# Side-chain requirements of a minibinder against Enterobacteriaceae lysozyme

The target was lysozyme from Enterobacteriaceae, modelled with the sequence: MPHISSRFSSACIAFIKQWQGLSLEKYRDRQGNWVIGYGHMLTPDETLTFITPDQAEAFLLDDLNSCDILLQNCLPELNDRFQRETLIALMFSIGHQRFLSLINTGDISQPEISGLRI

The starting minibinder had the sequence: PGPRSPERRAFIDLVESLLRRPGEPVTEEDRAEAERIIASFPNEDSQRILAAAIRLVFRGVDEAARRAAAQ

Structure prediction before any mutation:
């Protein structure tokens, strides 16, 4: 099994799982995007209709890693694990674009889409 | 119903409403609504995480309002 809990705290993982809920079949969000697993947004070239629980965990790990990379780029000197995971949870809760505008990174020119959109 | 909860929707609606009011500070009504929404989540870790998140949102909104007033 993937070791997502060794990379992120159990509280962070549990929050994200509850925030997104689990769907093993793709569904449309309120904006009409295809979503699967724990809120993973499918790209147009992804043809998945059903996934396994293990695949849902793998997508979640990938999406968490993407958020962590973004946070490293935006706030490279932030080292406190709790603060980092709180900000990752914020990105999950409000989405990339709103997060970036709140931390005043100066990059408002491009919308970014993550698996965390509503 | 889909897998995403009504508590999640309520929190996102609050954040969206705050971000649509440029130059207006966070009100006591906004703070009270945030507390009610966060309390509706079933576990303490989620509540603690969301409380930290909404404080960052409030800080950003209030900062923008102070800048608008000072121009």
């Amino acid at each position: 099994m993937p070791h997502i809990s060794s990379r992120f705290s159990s509280a962070c993982i549990a929050f994200i799982k509850q925030w997104q809920g689990l769907s093993l079949e793709k569904y449309r969000d309120r904006q009409g995007n295809w979503v699967i697993g724990y809120g993973h947004m499918l790209t147009p070239d992804e043809t998945l209709t059903f996934i396994t629980p293990d695949q849902a965990e793998a997508f979640l790990l990938d999406d968490l890693n993407s958020c962590d990379i973004l946070l490293q780029n935006c706030l490279p000197e932030l080292n406190d694990r709790f603060q980092r995971e709180t900000l990752i949870a914020l990105m999950f809760s409000i989405g990339h674009q709103r997060f970036l505008s709140l931390i005043n990174t100066g990059d408002i020119s491009q919308p970014e889409i993550s698996g965390l959109r509503i | 119903p889909g897998p995403r909860s009504p508590e999640r929707r309520a929190f996102i609606d609050l954040v969206e409403s705050l971000l649509r009011r440029p130059g207006e500070p966070v009100t006591e009504e906004d703070r009270a609504e945030a507390e009610r929404i966060i309390a509706s989540f079933p576990n303490e870790d989620s509540q603690r995480i969301l409380a930290a998140a909404i404080r960052l949102v409030f800080r950003g909104v209030d900062e923008a309002a102070r800048r608008a007033a000072a121009q």

All structures and outcomes described here were computed, and none rests on a measured affinity.

## Helix 1 and the surface around target W19

The first trial combined I12L+R48F, in binder helices 1 and 3, and predicted binding was weaker than for the starting design. I12 had only grazed target S93, whereas L12 lay against target I94. F48 kept the arginine's contact with target F82 and also reached target L116. These added hydrophobic contacts did not explain the decline, and the starting design remained the template, the running best on which each trial was built.

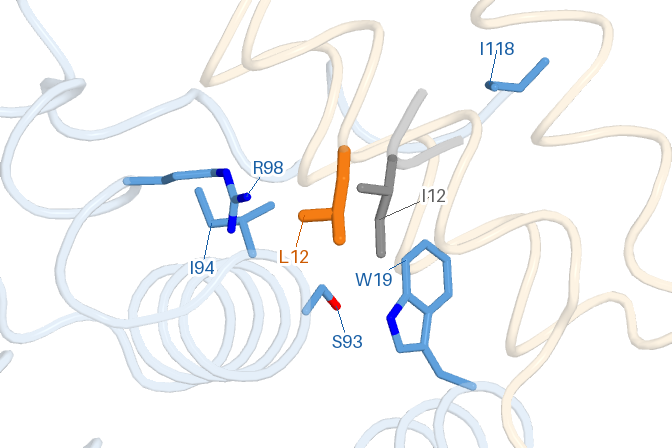
Binder mutation I12L near target W19, S93, I94 and R98, with the old side chain in gray, the new one in orange and target residues in blue. The close-ups each come from a single predicted structure, whose polar contacts are dashed; the text counts only contacts that most of the models share.

In trial 2, R8Y+I12M in helix 1 was computed to be favorable. R8 had touched only target W19, while Y8 also met target Q20 and S93 and formed a hydrogen bond to the S93 backbone. Tyrosine plausibly suited this site by offering a broad ring with a polar tip. The flexible M12 reached target I94 and R98, and binder D13 gained a salt bridge with target R30. Both mutations entered the template.

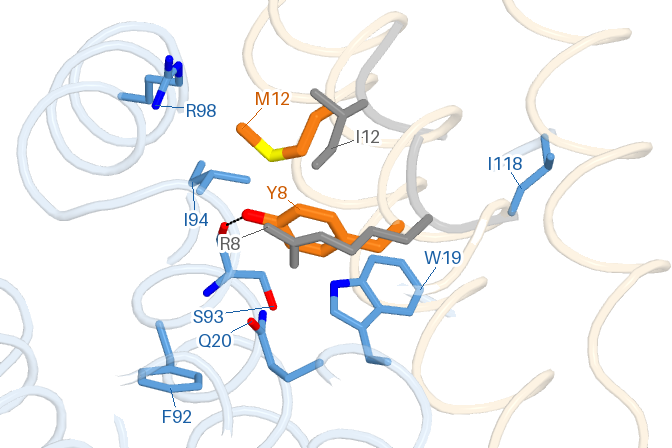
Binder mutations R8Y+I12M beside target W19, Q20, S93, I94 and R98.

Trial 3 made the reversion Y8R alone, and the modelled interaction became much weaker. Arginine stayed against target W19 but gave up the contacts with Q20 and S93. Binder S5 also lost its hydrogen bond to the target W19 backbone, and binder L19 parted from target L102. This isolated the value of Y8, which was retained, and suggested that its ring helped seat the surrounding helix.

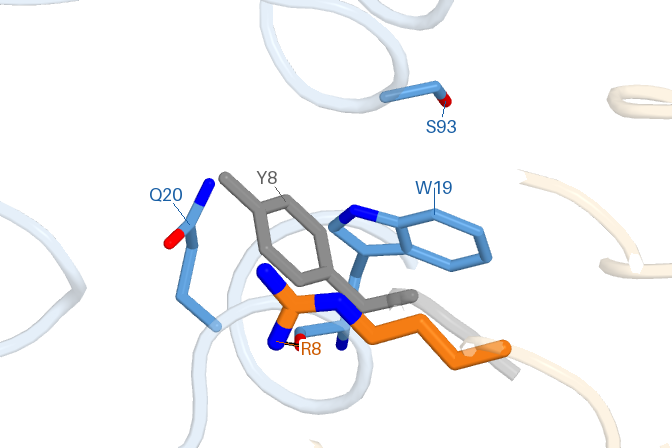
Binder mutation Y8R with target W19, Q20 and S93.

The variant of trial 4, Y8R+R31Y, was expected to be a far weaker binder and was set aside. Here R8 did form a hydrogen bond to the target S93 backbone, yet it packed only against W19. In helix 2, Y31 lost the arginine's contact with target I118, while binder L19 and V57 both left target L102. Although the second mutation complicated the comparison, the hydrogen bond alone seemed a poor substitute for tyrosine's packing.

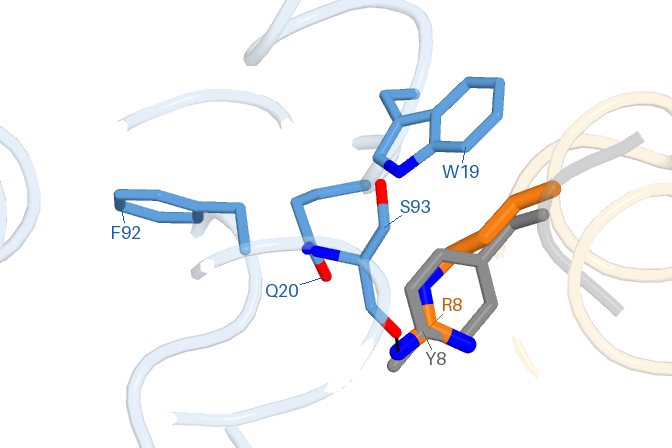
Binder mutation Y8R among target W19, Q20, F92 and S93.

## Helix 2 and the approach to helix 3

Trial 5 placed E28Y+R31T in helix 2 and left predicted binding essentially unchanged. Neither residue at position 28 held a persistent contact with the target. The shorter T31 no longer reached target I118, although binder A51 gained a contact there. This part of helix 2 appeared peripheral, and the template was kept.

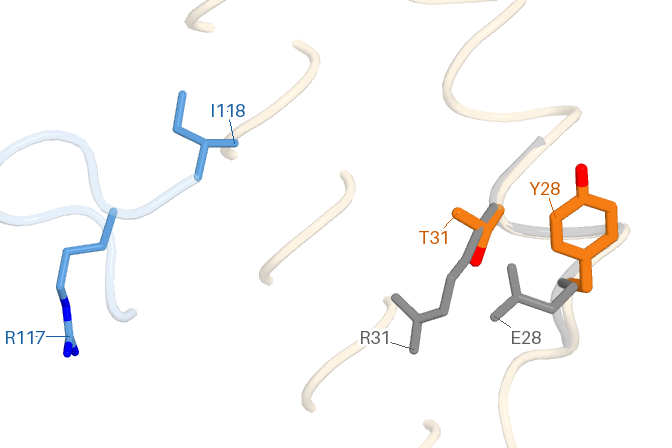
Binder mutations E28Y+R31T with target R117 and I118.

With N43Q+S46T in trial 6, predicted binding was much weaker. In the template, loop residue N43 had brushed target Q18, and S46 in helix 3 had lightly touched target F15 and Q18. The variant could not be placed reliably on the target, so no new contacts could explain the cost of these conservative changes. Both added bulk, perhaps where there was little room, and neither was kept.

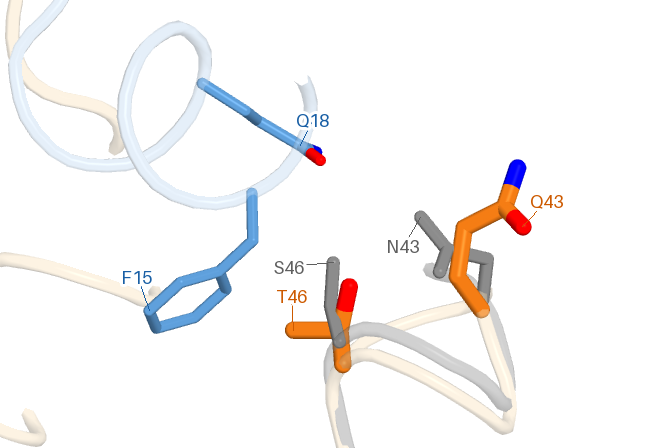
Binder mutations N43Q+S46T near target F15 and Q18.

## The N-terminal loop and the contact faces of helices 1 and 3

Trial 7, G2F+Y8W, was computed to be strongly unfavorable and was not carried forward. G2, in the N-terminal loop, had been in marginal contact with target Y27, and Y8 had lain against target W19, Q20 and S93. No dependable bound arrangement emerged for the variant. Tryptophan may have been too large for the tyrosine site, or the loop may have needed glycine's flexibility.

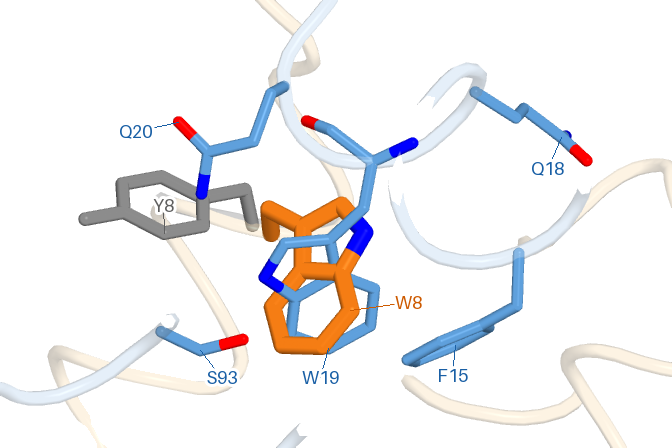
Binder mutation Y8W, with the variant laid onto the earlier design's pose, beside target F15, Q18, W19, Q20 and S93.

Trial 8 introduced E35M+A52V into helices 2 and 3, and the modelled interaction weakened sharply. Position 35 lost a faint contact with target I118. A52 had fitted against target F82 and T86, but V52 retained only T86. Farther away, binder R4 and S5 lost their hydrogen bonds to the backbone of target Q20 and W19. A branched side chain in a space suited to alanine could have shifted the binder, although A52V was not tested alone. The template stood.

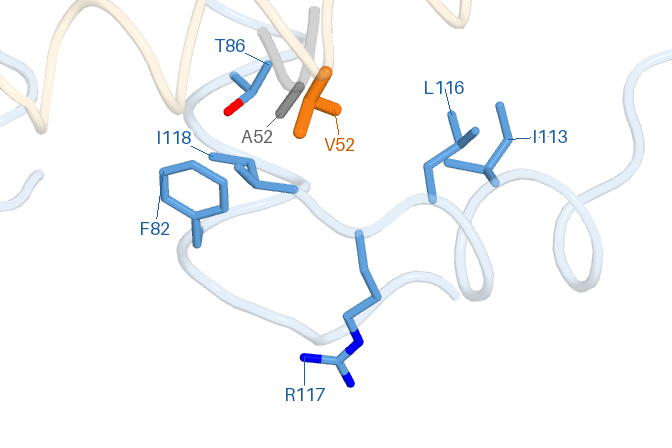
Binder mutation A52V with target F82, T86, I113, L116 and I118.

For Y8R+R55S, in trial 9, predicted binding was far weaker, and the pair was discarded. R8 again touched only target W19, and the short S55 in helix 3 lost the arginine's packing against target L116 and I118. Binder F11 exchanged target L90 for S93, while binder L19 and L56 lost target L102 and L87, respectively. Because Y8R was so costly by itself, the share due to R55S remained unclear.

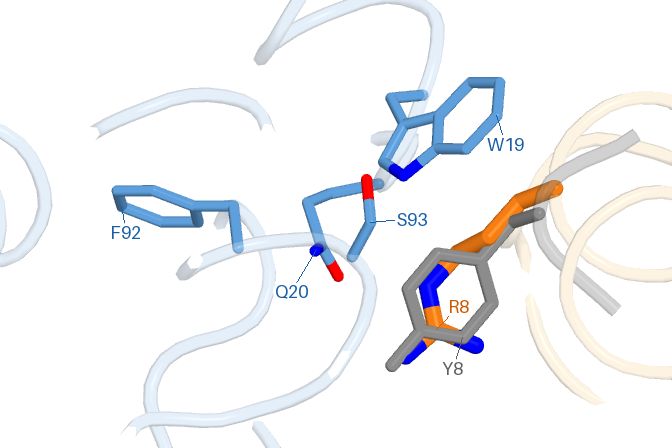
Binder mutation Y8R alongside target W19, Q20, F92 and S93.

The single helix 1 mutation F11L, in trial 10, gave a design expected to be a much weaker binder. Phenylalanine had spanned target W19, L90 and I94, whereas leucine reached only W19. Hydrogen bonds from binder R4 and S5 to the target backbone were also lost. Hydrophobic character alone was apparently insufficient without the reach of the ring, and F11 was retained.

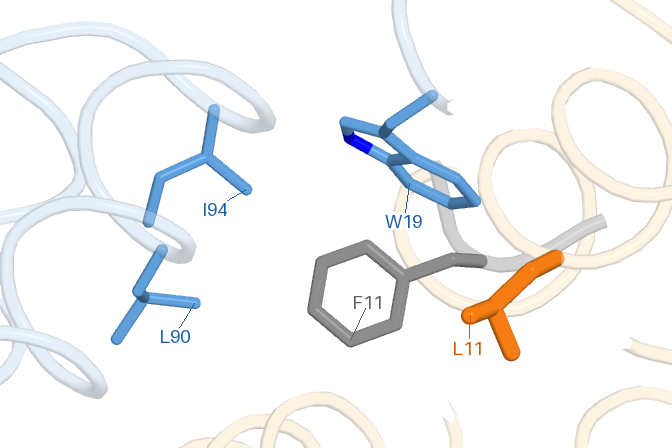
Binder mutation F11L with target W19, L90 and I94.

Trial 11 altered helix 3 with S46I+L56Y, which was computed to be highly unfavorable. S46 had sat at the edge of target F15 and Q18, and L56 had rested among target L87, I108 and I113. The variant's position on the target was too uncertain to assign contacts. Crowding at position 46 and a hydroxyl in the nonpolar surroundings of position 56 were both possible causes. Neither mutation was adopted.

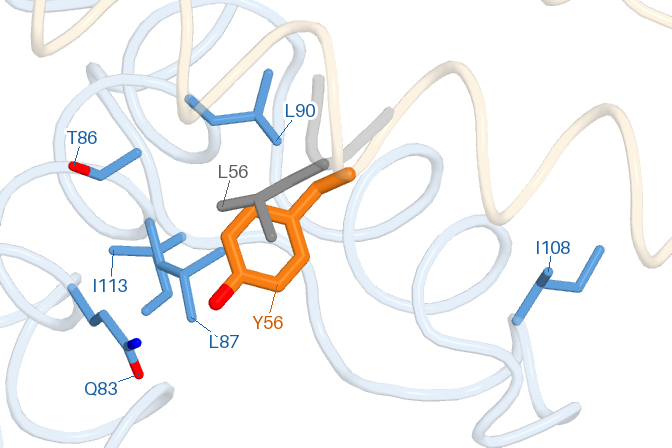
Binder mutation L56Y near target T86, L87, L90, I108 and I113.

## The polar margins of the interface

In trial 12, R9H+L19E in helix 1 made the modelled interaction stronger. R9 had held a positive charge close to target R30, whereas the largely neutral H9 kept the packing and formed a hydrogen bond with it. L19 had lain against target R98 and L102, while E19 gave up L102 and formed a salt bridge with R98. Both changes plausibly suited the target's arginines, though their effects were not separated.

Elsewhere, binder E7 met target W19, binder V15 moved from target I94 to R98, and binder V57 left target L102. Binder Y8 lost its hydrogen bond to target S93, a further sign that this bond was not its main contribution. The variant became the template.

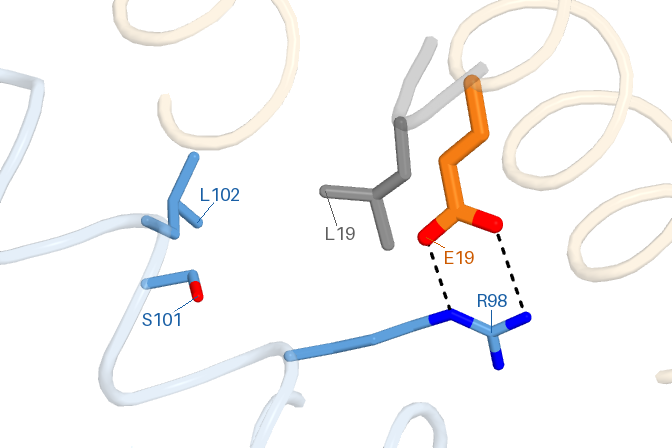
Binder mutation L19E beside target R98, S101 and L102.

Trial 13 paired R4M+S46D, and predicted binding was much weaker. From the N-terminal loop, R4 had formed hydrogen bonds with target Q20 and a salt bridge with target D29, while M4 merely rested on target W19. Binder S5 and E7 lost contacts with W19 as well. D46 still touched target F15, as serine had, but placed a charge beside its ring. New salt bridges from binder E16 to target R30 and from binder E28 to target R117 evidently did not compensate. Either mutation could have been responsible, and both were dropped.

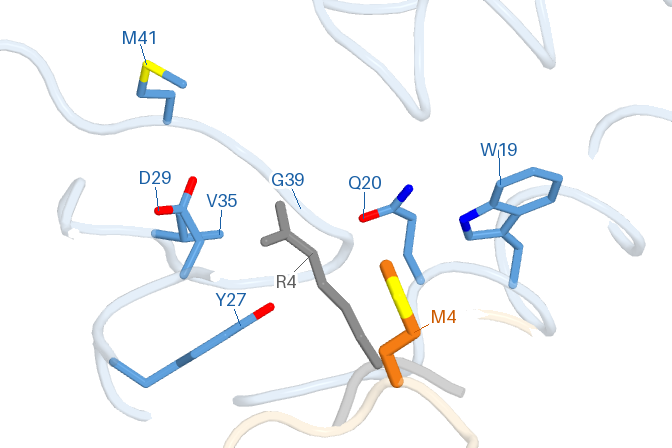
Binder mutation R4M among target W19, Q20, Y27 and D29.

E63A, in trial 14, was computed to be about neutral. The glutamate, late in helix 3, had only skimmed target T105 and G106, and alanine settled against G106. The charge seemed to contribute little here, and the template was unchanged.

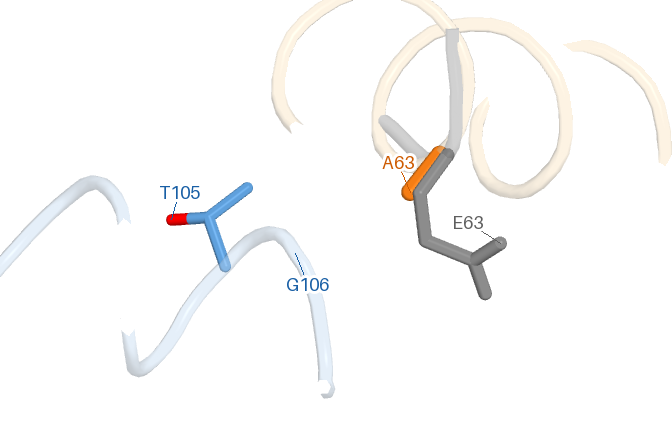
Binder mutation E63A with target T105 and G106.

## Helix 3 and the surface around target L90

Trial 15 made A53M in helix 3, and the resulting design was expected to be a stronger binder. Alanine had touched only target L90, whereas methionine also reached target F15, W19, T86 and A89. Its long, unbranched side chain probably filled a largely hydrophobic space between target helices that alanine had left open. A53M was carried into the template.

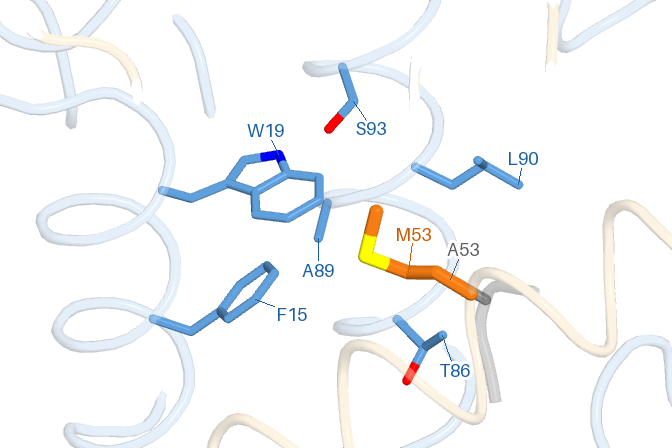
Binder mutation A53M among target F15, W19, T86, A89 and L90.

With R55K+L56F in trial 16, the modelled interaction stayed about as strong. K55 lost the arginine's packing against target I118 and only grazed target L116 and R117. F56 kept leucine's contacts with target L87 and L90 and added F99 and L102. A gain may have offset a loss, or both changes may have mattered little. The template kept R55 and L56.

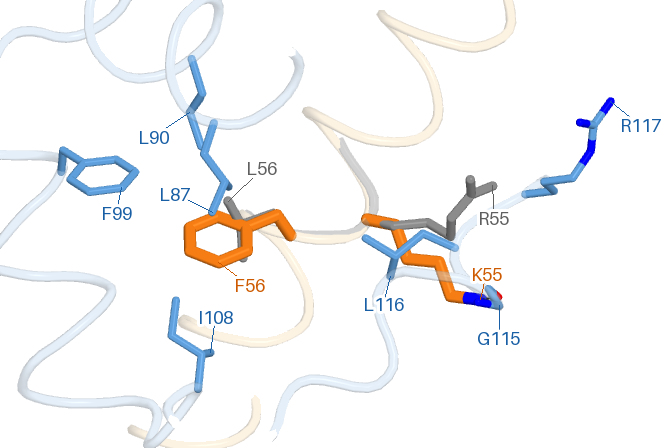
Binder mutations R55K+L56F near target L87, L90, F99, L116 and R117.

## Helix 1 beside target R30

H9W, in trial 17, made no appreciable difference to predicted binding. Tryptophan spread over target D29, R30 and Q31 but lacked histidine's hydrogen bond to R30. Broader packing may have replaced that bond, and both residues avoided the positive charge of the original arginine. H9 was retained.

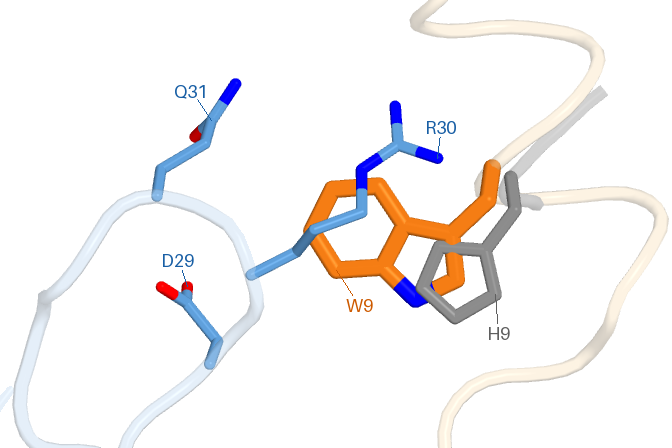
Binder mutation H9W with target D29, R30 and Q31.

## The interface as a whole

The best design was that of trial 15, which carried R8Y+R9H+I12M+L19E+A53M. Its interface was modelled with confidence, and its predicted binding was far stronger than that of the starting design.

Its sequence was: PGPRSPEYHAFMDLVESLERRPGEPVTEEDRAEAERIIASFPNEDSQRILAAMIRLVFRGVDEAARRAAAQ

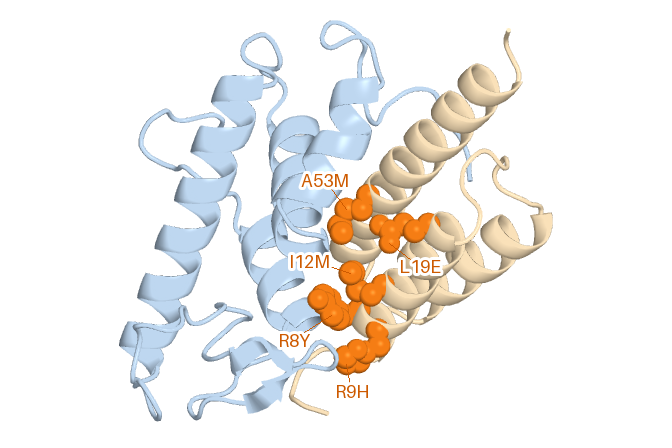
The whole final complex, with the target in pale blue, the binder in pale orange and the side chains that differ from the start as orange spheres.

The predictions favored a hydrophobic core built around target F15, W19, L90 and I94. On the binder, this called for tyrosine at position 8, phenylalanine at 11 and methionine at 53, each supported by a single mutation. At the margins, on the evidence of paired mutations, they favored an uncharged residue at binder position 9 beside target R30, glutamate at 19 opposite target R98, and arginine at 4 against target Q20 and D29. Binder M12 packed against target I94, although its own contribution was not established, and positions 28, 31 and 63 tolerated some change.

The clearest binder changes to avoid were arginine at position 8 and leucine at 11. Less certainly, the predictions favored keeping S46 and A52 small, since every variant that replaced either was computed to be much weaker, though always alongside a second mutation. Added bulk was most clearly favored where a flexible side chain could reach into the target's hydrophobic core.